Fitting a minibinder to a YlbF family regulator

The site on this YlbF family regulator from Bacillota posed a problem of mixed chemistry. Its helices presented leucine, isoleucine and aromatic side chains among amides and charges, so a binder had to cover greasy surface without stranding the polar groups beside it.

The target sequence was: MLNNSEYIELCEAIGDEILSLPICQTYKKLQHEINNNLEILQLINEFEKAKVSYADVERYGGKYHPDYKDVSERLIEAKSNLFQNPSIKAFKACEKEIQSILDEIAKHISQTIEFKIEKKNKACGCGSGNCSR

The starting minibinder, 82 residues long, was: MLLEELKPSTPEEVVEGALALAEVRFELFGGSRSARFRRRAREAIRALEEVAEAAGLPPEKLERIRRAARRMREEIPDPPSF

Predicted complex (target, then binder):
Amino acid sequence: MLNNSEYIELCEAIGDEILSLPICQTYKKLQHEINNNLEILQLINEFEKAKVSYADVERYGGKYHPDYKDVSERLIEAKSNLFQNPSIKAFKACEKEIQSILDEIAKHISQTIEFKIEKKNKACGCGSGNCSR
Amino acid sequence: MLLEELKPSTPEEVVEGALALAEVRFELFGGSRSARFRRRAREAIRALEEVAEAAGLPPEKLERIRRAARRMREEIPDPPSF
């Protein structure tokens, strides 16, 4: 059994090891690429605008709002344009894999003693473009 | 990997493991353009606070965890993204 200081150092070492994983380095590289690519940023911006417009329509009438069809079609198209981008696909895949690694570690910790971190993993089921509300 | 050696034996050690994981999620996903993953980071921070409160920590240690959690939470953007 480790003393408290040694356990803290182990936790810090595990954190550093995770951040140093090739998948995390790839994630950071893709993040940098996305943030420095004007075409991708324009796709993101259009998707954000479409989401805002959809949320406004949903708040003020939903499917009975006069603009519902138009904002829905804009959102679908903006999402398709963005997520067909190869860098965005790779970025989302990296995010998903990293979250899976972190979820496994959290499960390991909670299995050792009663610890309720698992609830957060149930929210990750909206990965197939279902991140809209 | 070191994961097999990461076996908390006290509530304080569980809290330290939860803090480390929350910090990793915060570092990687706190500024994510994905609202889902920012939410995952916020949820990890909240879980950290819950386990720390349940762990029966001395008030000084509990306050340290609460300050770390507050700092991380306040730095995660609120608006949804992709």

Nothing was tested at the bench, and all structures and effects on binding are a model's predictions. Each step applied its edits to the parent sequence, meaning the best binder up to that point.

The first step, L28→V, came out behind in the prediction and was dropped. Leucine, in the binder's first helix, had rested against target L19, C24 and Y27, with a backbone hydrogen bond to Y27. Valine touched only target Y27 and I98. Its shorter reach and weaker preference for helices may both have counted against it.

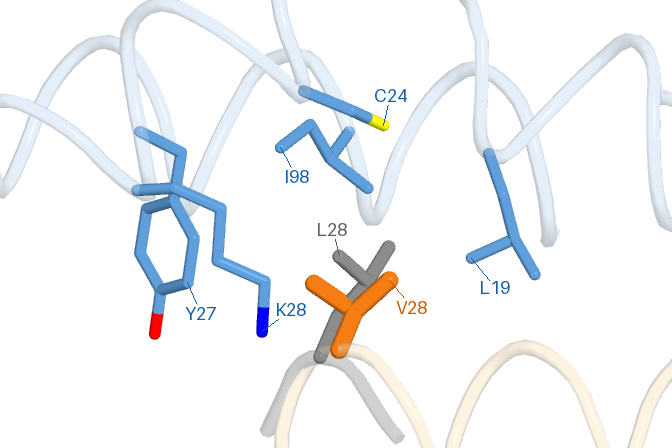
L28→V is shown with the old side chain in gray, the new one in orange, and target L19, C24, Y27, K28 and I98 in blue. Each close-up shows one of several predicted models, with close polar atoms joined by dashes; the text follows the consensus of the predictions, so the two can differ.

V14→M and S81→D together were predicted to be harmless but no help, and the parent sequence stood. In the first helix, methionine met target I113 just as valine had. In the C-terminal loop, aspartate gave up the backbone hydrogen bond from binder S81 to target K51 and only grazed target E48.

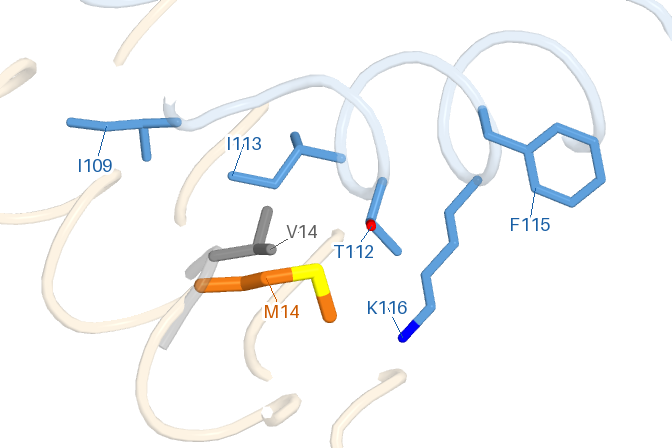
V14→M is shown with target I109, T112, I113, F115 and K116.

The pair L2→R and E13→Q came out far ahead in the prediction and gave the new parent sequence. In the N-terminal loop, arginine lost most of leucine's contact with target L10 and I14. In the first helix, glutamine stayed against target Y7 and added hydrogen bonds to target N4 and the backbone of target L2, while binder E12 also bonded to N4. An amide can donate hydrogen bonds where a carboxylate only accepts them, which may explain the gain, although neither edit was tried alone.

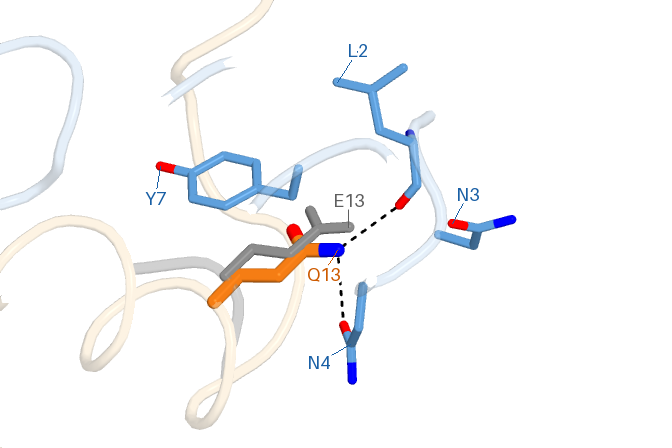
E13→Q is shown beside target L2, N3, N4 and Y7.

A18→R left the prediction about level and was not kept. This first-helix alanine had scarcely reached target I109, whereas arginine formed a hydrogen bond to target S110. Such a bond may do little more than repay the cost of displacing water and ordering a long side chain.

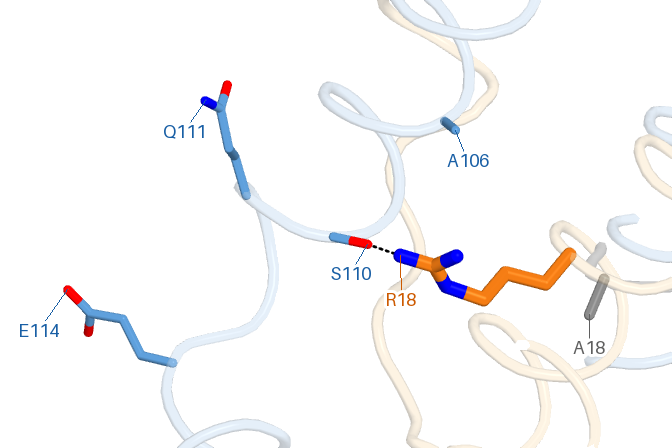
A18→R appears with target A106, S110, Q111 and E114.

The next step combined A20→S with R40→E and made no appreciable predicted difference, so neither was adopted. Serine, in the first helix, sat on target C11 as alanine had. In the second helix, glutamate still touched target Q99 but replaced a salt bridge to target D103 with a close approach of like charges. That the pair was tolerated suggested this salt bridge was dispensable.

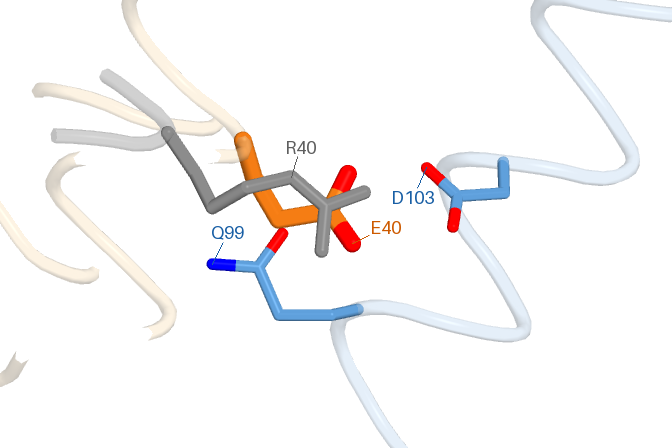
R40→E is shown near target Q99 and D103.

With E12→Q, the design came out even in the prediction, and the parent sequence was retained. Near the start of the first helix, a hydrogen bond to target N4 gave way to a backbone bond with target Y7. The binder moved on the target, gaining contacts with target C11 and I14 while binder Q13 lost its bond to target L2. Gains and losses apparently cancelled.

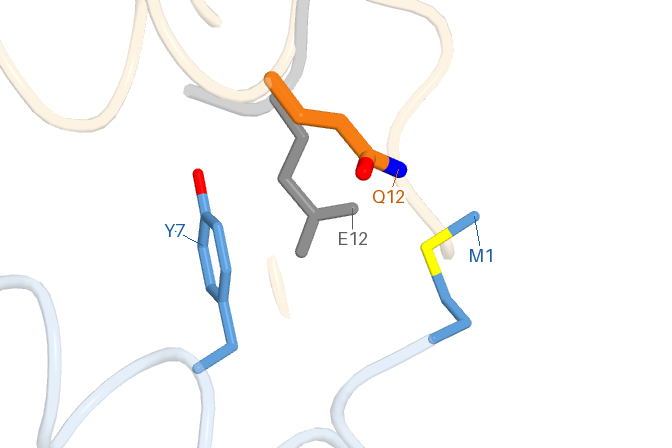
E12→Q is shown with target M1 and Y7, the old binder superimposed on the new pose.

M1→F with V51→E was predicted to be neutral and was set aside. The N-terminal methionine had lain against target I14 and I105, and phenylalanine instead covered target E17, I18, L21 and I105. In the second helix, valine had no lasting contact, and glutamate merely brushed target S110 and T112. The ring's wider footprint brought no evident benefit, perhaps because a chain end is costly to hold still.

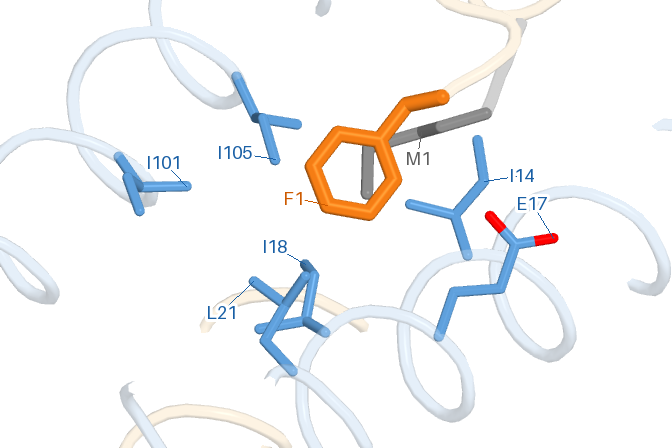
M1→F appears among target I14, E17, I18, L21, I101 and I105.

L28→Y was predicted to be helpful and entered the parent sequence. Tyrosine kept only target L19 of leucine's partners, so its own contacts did not explain the result. Nearby, binder V24 traded target G15 for I18, binder S34 bonded to target E95, and binder F37 reached target I98, while some other contacts lapsed. Given valine's poorer showing, a larger side chain here may have seated the surrounding residues better.

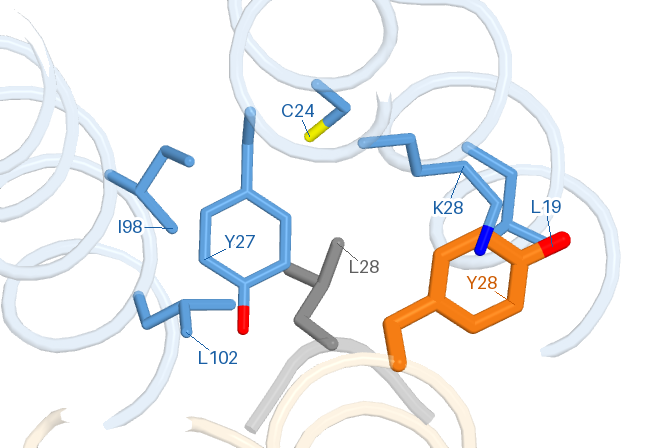
L28→Y is shown with target L19, C24, Y27, K28, I98 and L102.

Combining Y28→L with R33→W put the design far behind in the prediction, and both were discarded. Leucine touched target L19 and regained C24. In the loop between the binder's helices, arginine had offered a hydrogen bond to target N35. Tryptophan kept that link and spread over target I34, L41, I44 and F91. This looked like a good hydrophobic match, and the contacts did not account for so large a setback.

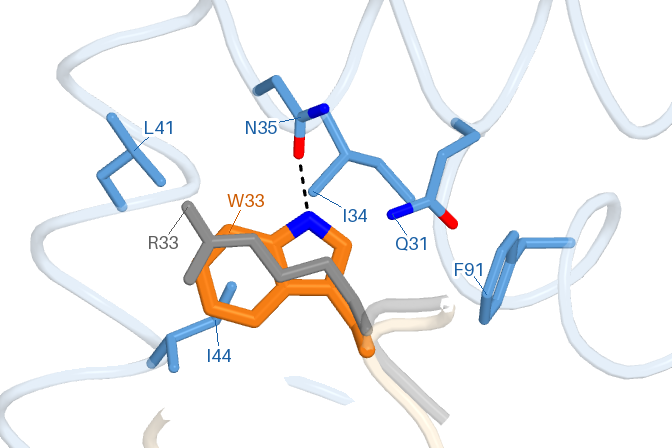
R33→W is shown with target Q31, I34, N35, L41, I44 and F91.

R33→W alone was predicted to be very harmful and was not kept. Where arginine had bonded to target N35, no reliable contacts could be read, because the model could not place this variant with confidence. Tryptophan was thus costly in this parent sequence even with binder Y28 left in place.

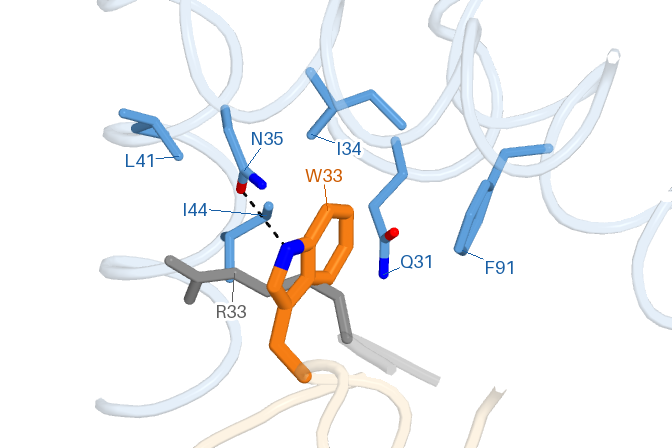
The single edit R33→W appears with target Q31, I34, N35, L41, I44 and F91.

L3→N and R25→V together fell far behind in the prediction, leaving the parent sequence unchanged. Binder L3, in the N-terminal loop, had leaned on target H108. Binder R25, in the first helix, had bonded to target Q99, lain along L102 and formed a salt bridge with D103. The variant had no dependable docked position. Valine can supply neither of arginine's polar interactions, which is a plausible cause, but the loss of the leucine could have mattered as well.

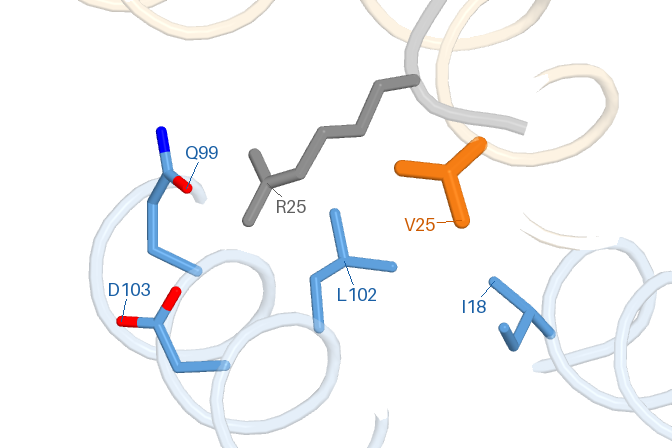
R25→V is shown with target I18, Q99, L102 and D103, the variant superimposed on the earlier design's pose.

S9→F with E50→V was predicted to do substantial harm and was rejected. Serine, just before the first helix, had touched target M1, and glutamate, in the second helix, had only skimmed target I117. The modelled arrangement of the variant was uncertain, and those light contacts hardly explained why. Losing a polar residue near a helix start or exposing greasy side chains might have disturbed the binder itself.

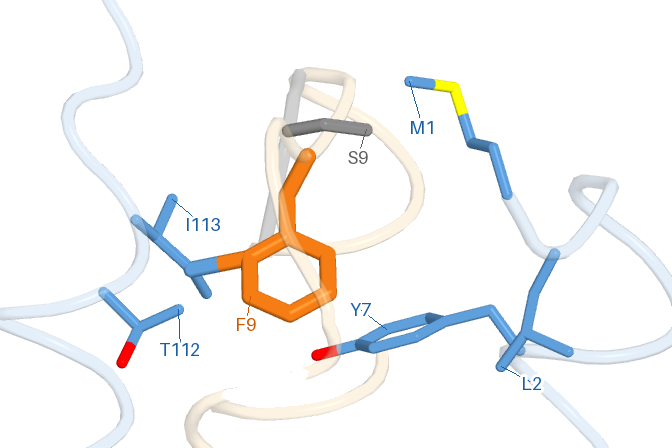
S9→F appears with target M1, L2, Y7, T112 and I113.

A step joining Y28→L, R33→W and F37→G came out ahead in the prediction, and all three edits passed into the parent sequence. Leucine again added target C24 to its contact with L19. Tryptophan kept the bond to target N35, covered target Q31, I34, L41, I44 and F91, and made a backbone hydrogen bond to Q31. In the second helix, glycine exchanged phenylalanine's contacts with target Y27, E95, I98 and Q99 for a backbone hydrogen bond to E95.

This variant differed from the earlier Y28→L and R33→W pair only by F37→G, so in that background glycine turned a large predicted loss into a gain. Removing the ring probably gave the loop room or flexibility to settle with tryptophan on the hydrophobic patch. Glycine was not tried without the other two edits.

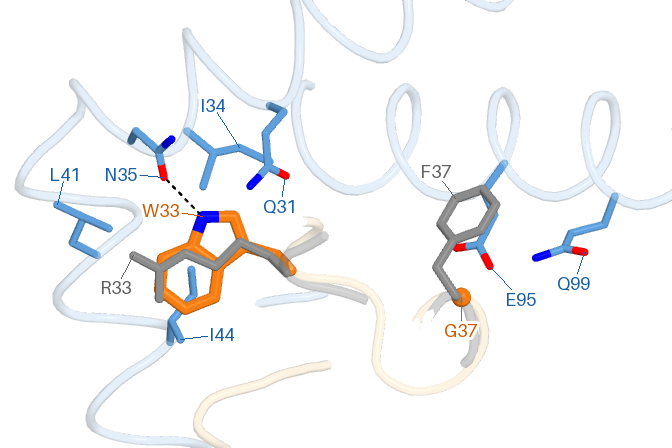
R33→W and F37→G are shown with target Q31, I34, N35, L41, I44, E95 and Q99.

A20→G was harmless in the prediction but offered no advantage and was not retained. Removing the methyl group ended steady contact with target C11, and binder L21 and V24 lost touch with target I109 and I18, respectively. Together with the earlier serine variant, this suggested that the contact with C11 contributed little.

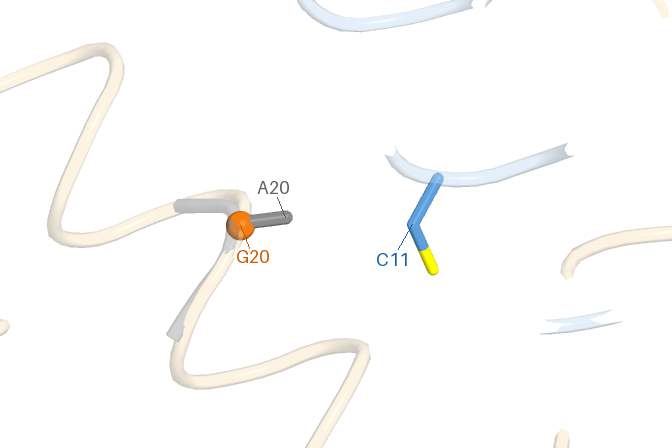
A20→G is shown beside target C11.

P80→Y was predicted to be harmful, so proline stayed. In the C-terminal loop, proline had rested on target E48, which tyrosine hardly reached. Binder W33 also lost its packing against target Q31 and its bond to N35, though contacts with target I105 and Y7 appeared elsewhere. Proline's rigidity may have helped position the tail next to the tryptophan's patch.

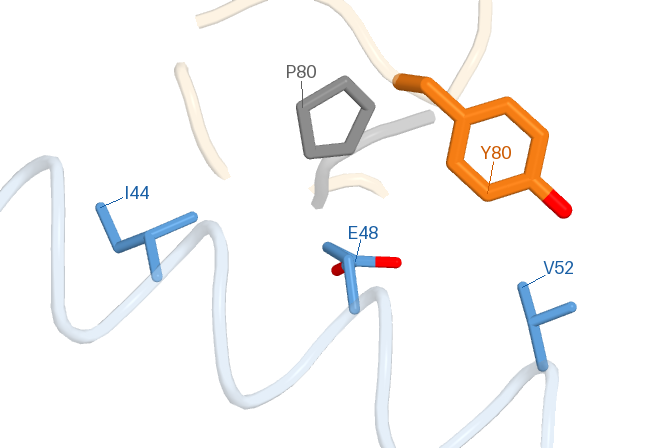
P80→Y appears with target I44, E48 and V52.

The prediction was essentially unmoved by A18→K, which was not carried forward. Alanine had lightly touched target I109 and I113, and lysine bonded to target S110, as arginine had. Two different basic residues had now made that bond without a predicted benefit.

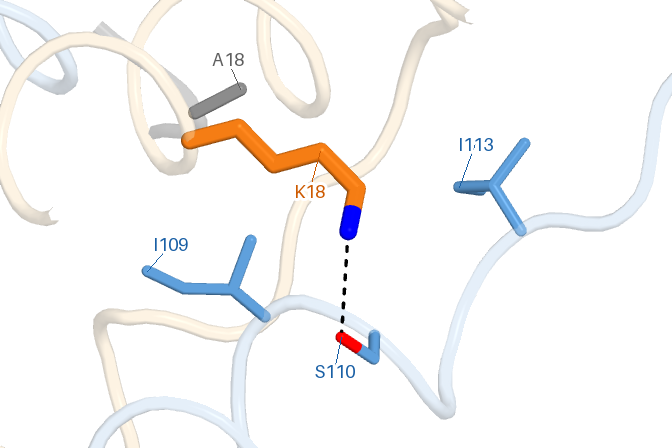
A18→K is shown with target I109, S110 and I113.

L6→V with R40→P came out far behind in the prediction and was dropped. In the N-terminal loop, valine kept the backbone bond to target Y7 and the contact with I109 but lost leucine's hold on target L10, I14 and H108. Proline gave up arginine's links to target Q99 and D103, and the binder shifted. Since glutamate had been tolerated at position 40 in an earlier background, distortion of the helix by proline or lost packing at position 6 seemed likelier causes than the missing salt bridge. The two edits were not separated.

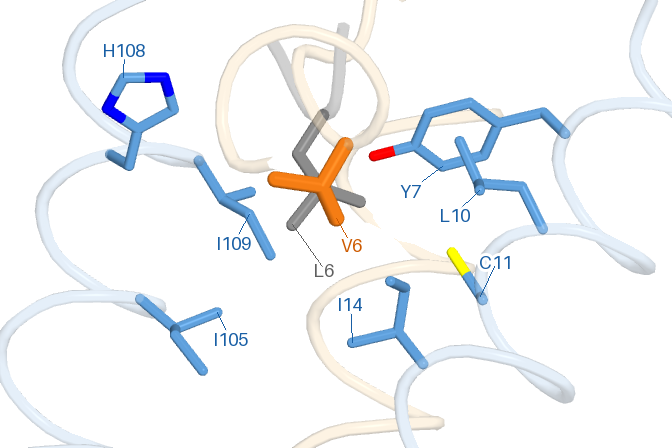
L6→V is shown among target Y7, L10, C11, I14, I105, H108 and I109.

The best design overall came from the step that introduced G37. It carried L2→R, E13→Q, R33→W and F37→G, with position 28 back at leucine, and it came out far ahead of the start in the prediction, with a confidently modelled interface.

Its sequence was: MRLEELKPSTPEQVVEGALALAEVRFELFGGSWSARGRRRAREAIRALEEVAEAAGLPPEKLERIRRAARRMREEIPDPPSF

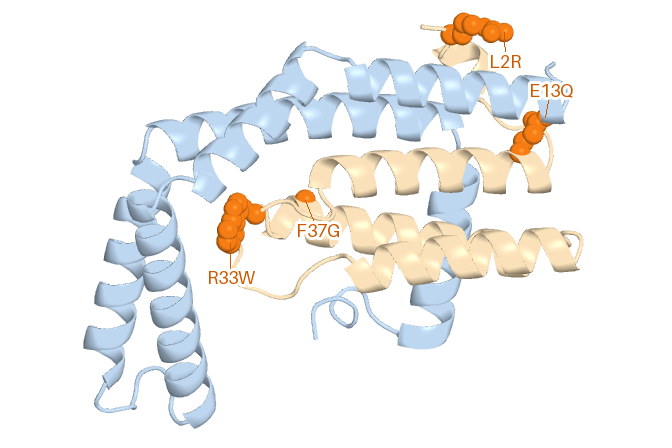
The whole final complex is shown with the target in pale blue, the binder in pale orange, and side chains that differ from the start as orange spheres.

The predictions favored a binder that covered the target's hydrophobic patches and paired with the polar groups at their edges. Binder L6 lay across target L10, I14 and I109, while binder L21, V24, L28 and F29 formed the first helix's packing face. Position 28 suited leucine or tyrosine better than valine. Binder F82, never edited, sat among target I44, F47, F83 and F91. Tryptophan at binder position 33 covered the adjoining patch but was favored only in the variant with glycine at 37. The favored polar residues were an amide at 13, facing target N4, and arginine at 25, facing target Q99 and D103, though the evidence for both came from paired edits.

The edits tried at binder positions 1, 12, 14, 18, 20, 51 and 81 made little predicted difference. The predictions argued against combining W33 with F37, shortening position 28 to valine, or replacing P80 with tyrosine. They also strongly disfavored L3→N with R25→V, S9→F with E50→V, and L6→V with R40→P, so they supported keeping the N-terminal leucines, R25 and the polar residues at 9 and 50, and leaving proline out of the second helix.